The target is a DUF669 domain-containing protein.

Target sequence: MVLLPKVFVPSEAETSSFDPIPAGWYEAEIIKSALKDTNDKQGKYISFVFRVLDGEHKSRQIFANLNIVNKSEIAVKIANGDLKAICKAVGLNEDEELEDTVDLHNIPMAIKVTVKAETAQWPAKNEIKGYKSLDDSPLD

Starting minibinder: SLEEIKKEIIELVIKLKELREKLSEHKKENPSPVLSELEKSYMREYIVIGKELEKKFEELEEVMDRDSPFFRKAHRQAMRAINYVQRLERRLAQ

Every structure and outcome here is a computer prediction, not a laboratory measurement.

What does R20W/A74Y do to the starting design? It is expected to reduce affinity. In helix 1, binder Arg20 salt-bridges target Glu96 and hydrogen-bonds to the Gly91 backbone, while Ala74 in helix 3 grazes target Leu139. Tryptophan cannot supply that charge and tyrosine may crowd the leucine, but the mutant has no reliable placement to confirm either idea.

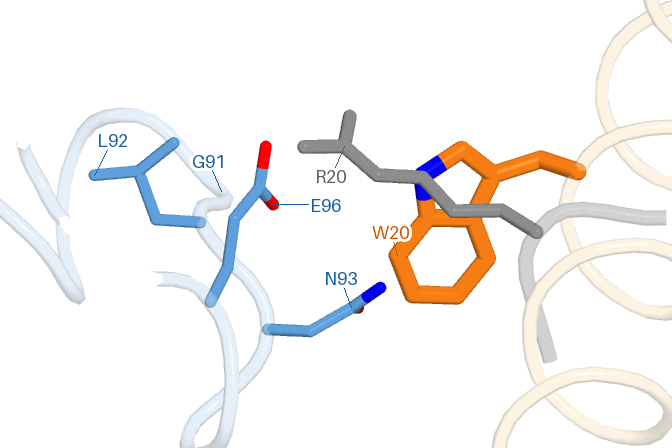
R20W beside target Gly91, Asn93 and Glu96, with the old side chain gray, the new one orange and target residues blue. Each close-up shows one of several predicted models, with close polar atoms joined by dashes; some don't hold up in repeat predictions, and the text doesn't count them.

How about I10Y/K73F/Q77Y/M79N? This mutant is also expected to reduce affinity. Binder Ile10 and Lys73 originally rest against target Leu139, Lys73 pairs with Asp140, Gln77 meets Asp136, and Met79 skims Asn106. Aromatic rings may suit this acidic loop poorly, though the new binding position is too uncertain to tell.

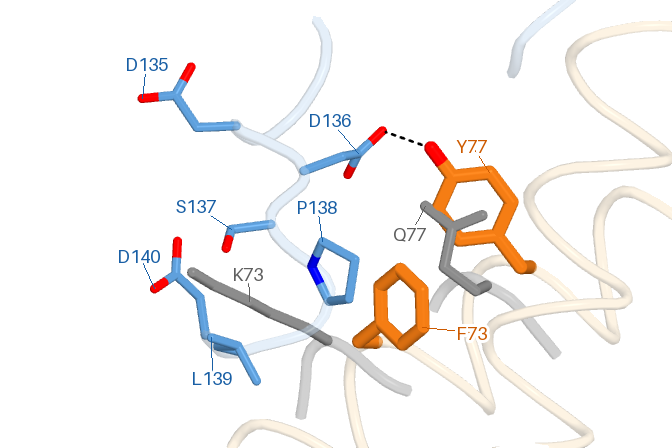
K73F and Q77Y near target Asp136, Leu139 and Asp140.

What happens with M79Q/R87M, both in helix 3? The pair is expected to enhance affinity and becomes the incumbent. Binder Gln79 settles against target Asn106 and Ile107, plausibly because an amide suits this partly polar loop. Met87 only brushes target Glu97 and Asp103, where arginine packed against Asp103. Elsewhere, binder Arg80 gains a hydrogen bond to the target's Val90 backbone and Arg91 pairs with Glu99, while Arg20 loses Gly91 and Arg76 loses Glu27. Neither swap can take sole credit.

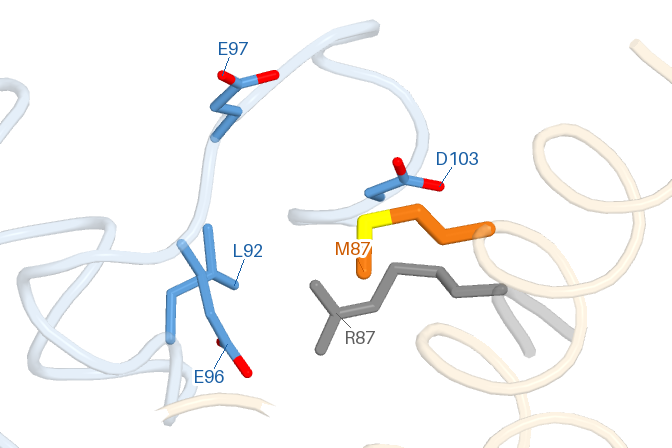
R87M among target Glu96, Glu97 and Asp103.

Where does Q79V/Y84F lead? It is expected to reduce affinity sharply, and the model cannot place the mutant convincingly. Binder Gln79 lay against target Asn106 and Ile107, and Tyr84 just reached Glu96. Valine is shorter, nonpolar and less comfortable in a helix, which may matter more than the tyrosine's lost hydroxyl.

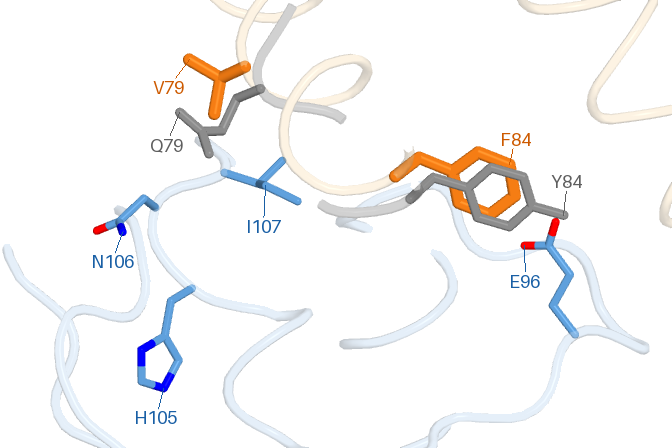
Q79V and Y84F near target Glu96, Asn106 and Ile107.

What should we make of R20P/R72E? A large reduction in affinity is expected, with no dependable arrangement of the complex. Binder Arg20 paired with target Glu96, and Arg72 with Glu27 and Asp54. Proline probably disrupts helix 1 as well as removing a charge, and glutamate may be repelled by the acids facing it.

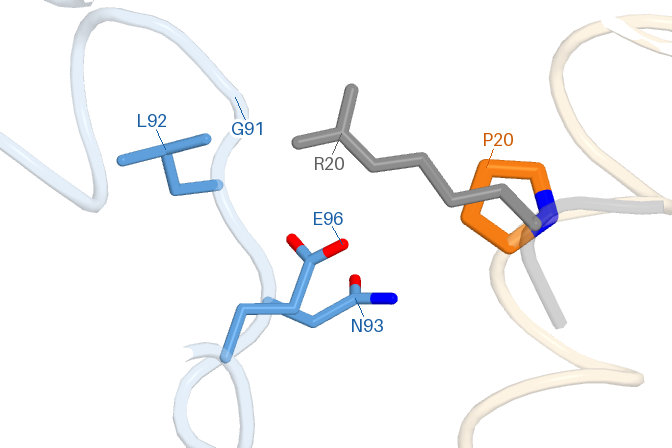
R20P beside target Gly91, Asn93 and Glu96.

And I10L/A74F/R80H/R91W? This too is expected to reduce affinity greatly. The swaps alter binder Ile10 and Ala74 beside target Leu139, remove Arg80 from Val90 and Ile107, and take away Arg91, the partner of Glu99. Bulky rings could be responsible, but the mutant's position is too uncertain to single out a cause.

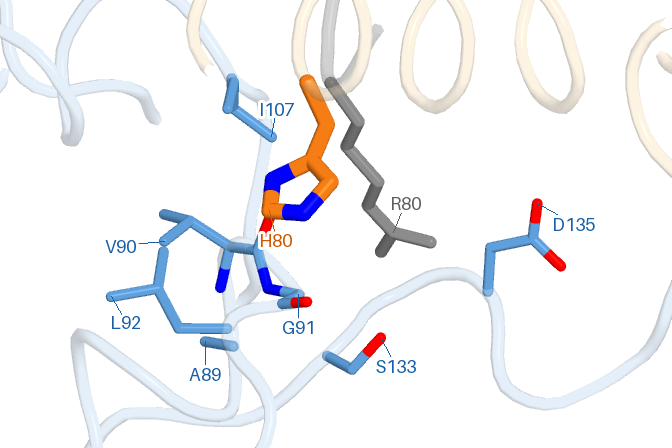
R80H, laid onto the earlier design's pose, near target Val90, Gly91 and Ile107.

How does R44N/R76I fare? It is expected to enhance affinity greatly, and takes over as the incumbent. Binder position 44, in helix 2, has no lasting target contact either way. At 76, arginine lay across target Pro108 and Leu134, and isoleucine rests on Leu134. A compact hydrophobic side chain plausibly suits this greasy patch, though the swaps are not tested separately. Binder Lys73 and Gln79 also gain hydrogen bonds to the target backbone at Pro138 and Asn106, respectively, while Arg91 lets go of Glu99.

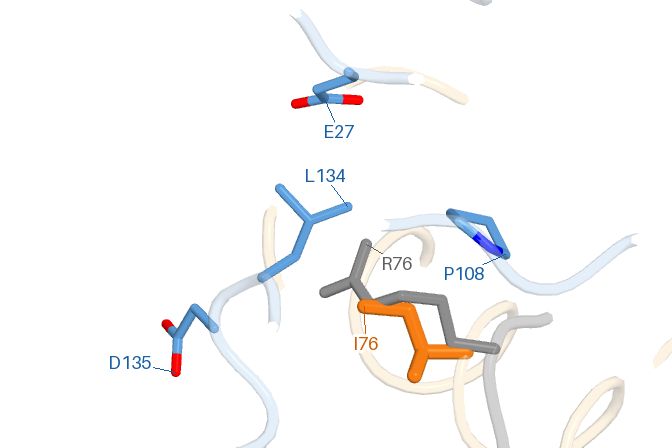
R76I beside target Pro108 and Leu134.

What comes of R80Q/Q94R? Affinity is expected to stay about level, so the incumbent remains. Binder Gln80 keeps arginine's hydrogen bond to the target's Val90 backbone and its packing on Val90 and Ile107, but gives up Ala89, Gly91 and the Asp136 salt bridge. Arg94, at the binder's tail, newly pairs with target Glu99. These changes may offset each other, or both may matter little.

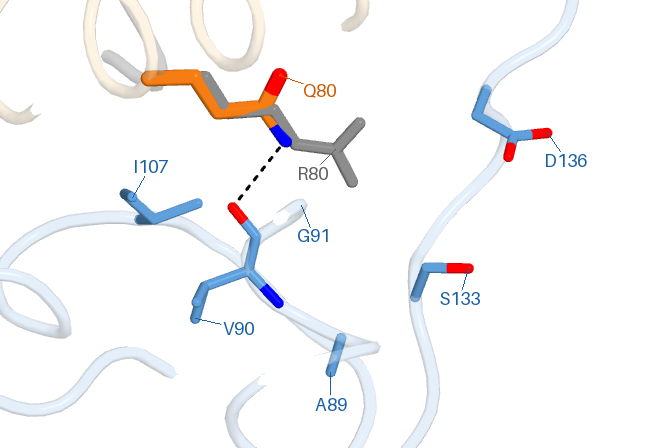
R80Q among target Val90, Ile107 and Asp136.

What would you predict for I14V/K28T/F70L/Q79R? It is expected to reduce affinity. Binder Arg79 retains the hydrogen bond to target Asn106 and adds packing on Pro108, Leu70 still meets Leu139, and position 14 stays out of steady contact. The clearest loss is in helix 1, where Thr28, short and uncharged, cannot reproduce lysine's salt bridge to target Asp95. That may contribute without being the whole explanation.

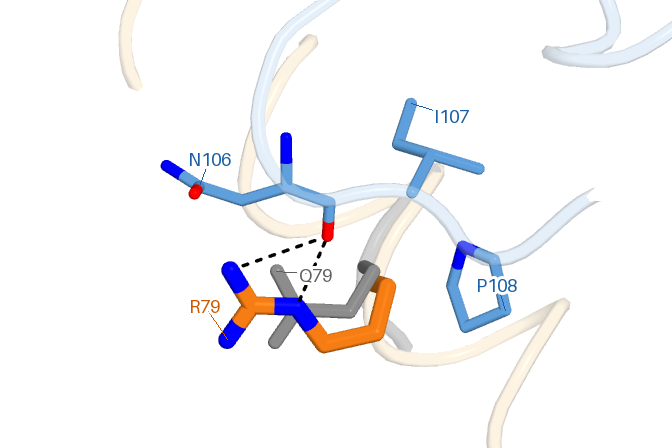
Q79R beside target Asn106, Ile107 and Pro108.

What about I76R/Q77L/Y84S/M87R? The mutant is expected to reduce affinity substantially. Binder Arg76 covers target Pro108 and Leu134 and hydrogen-bonds to the Asp135 backbone, Leu77 reaches Leu139, and Arg87 pairs with Glu96. Against that, Ser84 loses tyrosine's faint touch on target Glu96, and binder Val13 and Lys28 lose their packing on Leu139 and Asp95. The new contacts do not explain the decline, although it fits the idea that 76 prefers a hydrophobic residue.

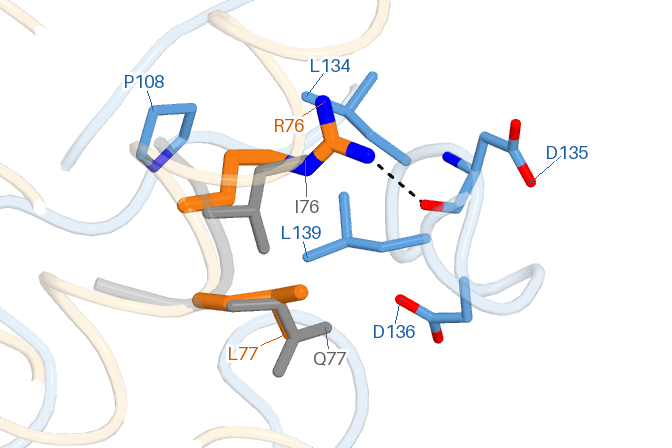
I76R and Q77L near target Pro108, Leu134, Asp135 and Leu139.

Where does V48A/A78N/R80Q/Q86N leave us? It is expected to enhance affinity and becomes the incumbent. Binder positions 48, 78 and 86 make no persistent target contact before or after. Gln80 again holds target Val90 and Ile107 while dropping the Asp136 salt bridge, and binder His75 now leans on Pro108. Since R80Q made little difference alongside Q94R, the other swaps may help indirectly, but the contacts leave that unsettled.

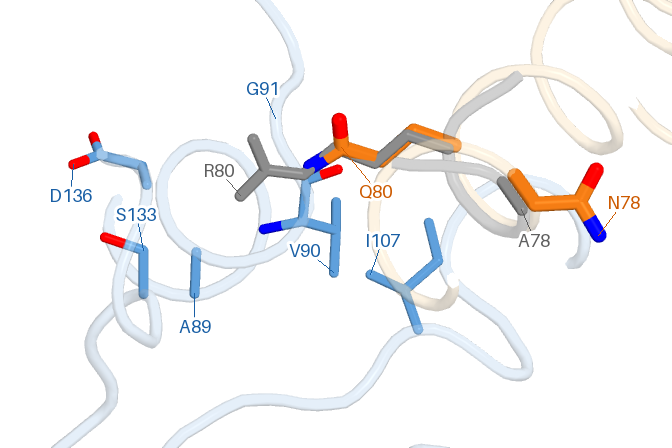
R80Q and A78N, with target Val90, Ile107 and Asp136.

How does I10V/Q80L compare? Little change in affinity is expected, and the incumbent stands. Binder Val10 meets target Leu139 and Asp140 just as isoleucine does. Leu80 cannot hydrogen-bond to target Val90, but packs against Gly91 and Ile107. Binder Tyr84 and Arg91 pick up target Glu96 and Glu97, while Asn83 slips off Ile107. Packing on Ile107 may therefore matter more at 80 than the hydrogen bond.

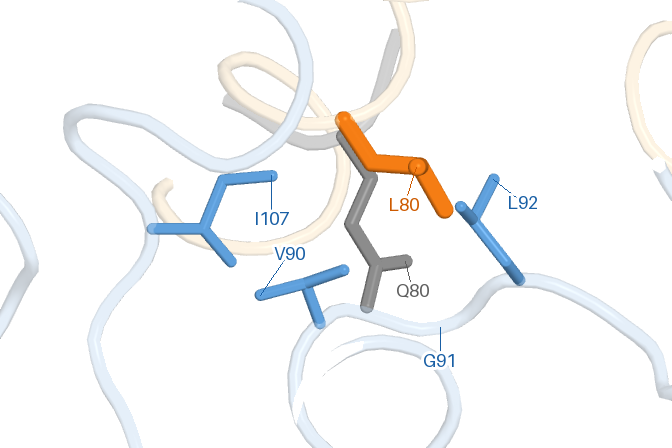
Q80L among target Val90, Gly91 and Ile107.

What is the effect of R72K/Y84L? Affinity is expected to be essentially unchanged, so neither swap is kept. Binder residue 72 stays positive and trades target Glu27 for Asp54, while Leu84 grazes Glu96 as tyrosine does. Binder Lys28 loses target Asp95 at no evident cost, which cautions against blaming K28T alone for the earlier decline.

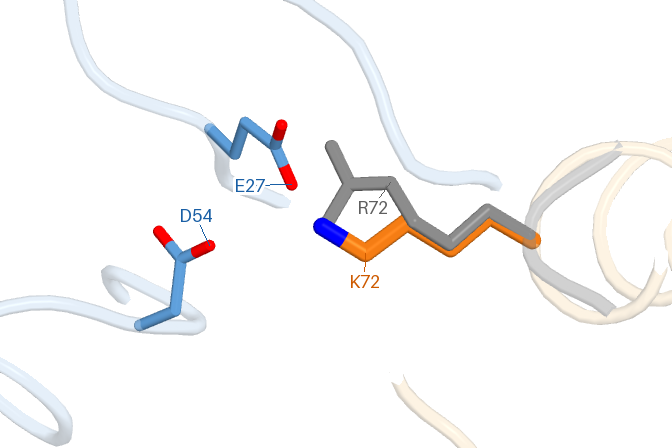
R72K with target Glu27 and Asp54.

What do you expect of I10T/K73D/Y84K/M87I? It is expected to reduce affinity severely. Binder Thr10 loses target Leu139 and Asp140, and Asp73 loses lysine's hydrogen bonds to Ser137 and the Pro138 backbone. Binder Val13 and Lys28 also disengage. Lys84 gains a salt bridge to target Glu96 and Ile87 keeps Asp103, apparently without compensating. The likely trouble is less hydrophobic cover for target Leu139, together with a negative charge facing an acidic loop.

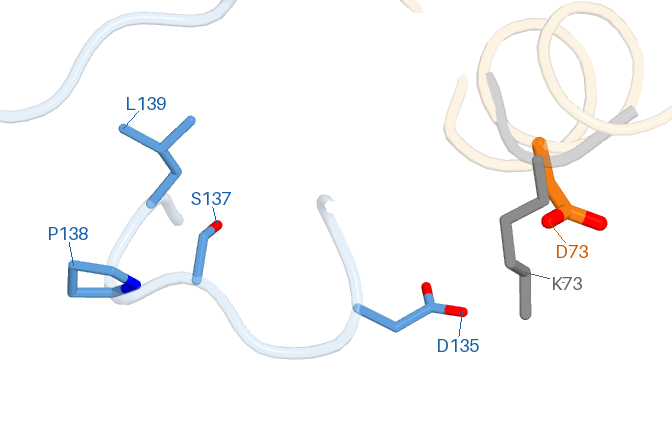
K73D near target Asp135, Ser137, Pro138 and Leu139.

And if we try F70M/I76V? Affinity is expected to hold about steady, leaving the incumbent in place. Binder Met70 takes over phenylalanine's contact with target Leu139. Val76 keeps target Pro108 but no longer reaches Leu134, both of which isoleucine covers in the incumbent. These positions seem to accept other hydrophobic shapes.

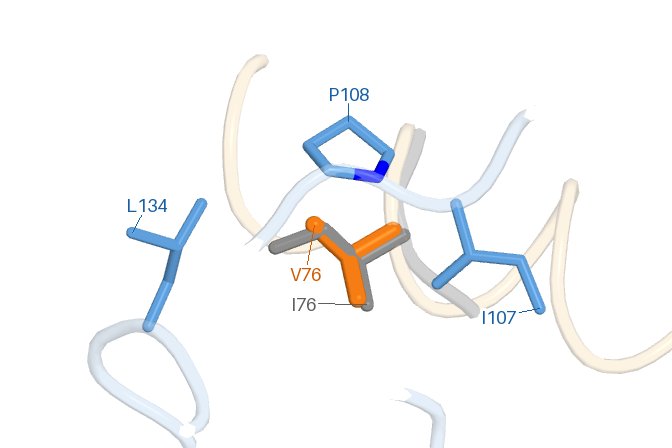
I76V beside target Pro108 and Leu134.

How does F70T/R72A turn out? No appreciable shift in affinity is expected, and the swaps are not adopted. Binder Thr70 only skims target Leu139 and Asp140, and Ala72 abandons the Glu27 salt bridge. Binder Ile9 and Ala74 move onto target Leu139 as Val13 leaves it, perhaps making up for the missing ring. The salt bridge looks dispensable, so the earlier R20P/R72E result more likely reflects the proline or charge repulsion.

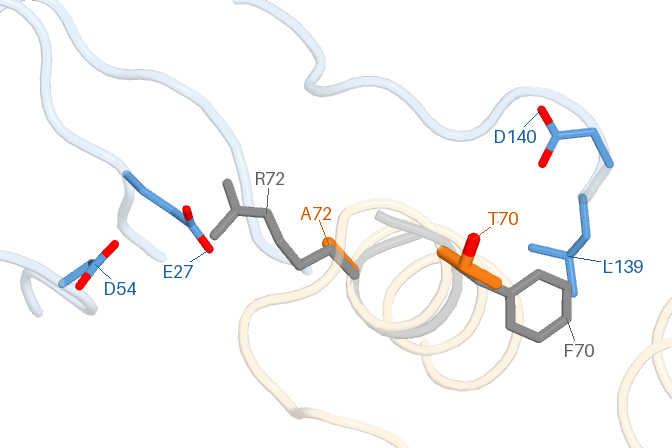
F70T and R72A near target Glu27, Asp54, Leu139 and Asp140.

The best design overall carries R44N/V48A/R76I/A78N/M79Q/R80Q/Q86N/R87M. It is expected to enhance affinity greatly over the start, and its interface is predicted with confidence.

Final sequence: SLEEIKKEIIELVIKLKELREKLSEHKKENPSPVLSELEKSYMNEYIAIGKELEKKFEELEEVMDRDSPFFRKAHIQNQQAINYVNMLERRLAQ

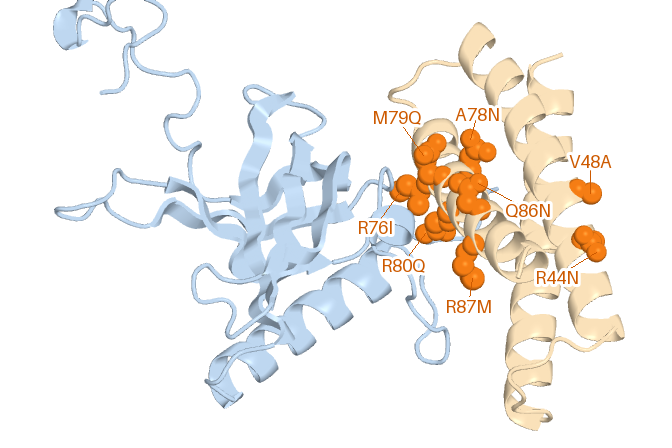
The whole final complex, with the target pale blue, the binder pale orange and side chains that differ from the start as orange spheres.

So what does this target want? The predictions favor hydrophobic cover for its exposed nonpolar residues: isoleucine or valine at binder 76 against target Pro108, and at binder 10 against Leu139, supported by Val13 and a more adaptable position 70. They favor hydrogen-bond donors facing the target's backbone, with binder Lys73 at Pro138, Gln79 at Asn106, and Asn83 at Asp103 and His105. Binder position 80 packs on target Ile107 with either glutamine or leucine.

Binder Arg20, Lys28 and Arg90 meet target Glu96, Asp95 and Asp103, though extra salt bridges do not guarantee a gain, and the one from binder 72 appears optional. With the caveat that every swap came in company, the predictions argue against acids at binder 72 or 73, proline in helix 1, arginine at 76, a polar residue at 10, and new aromatic rings crowded around the target's Leu139 loop.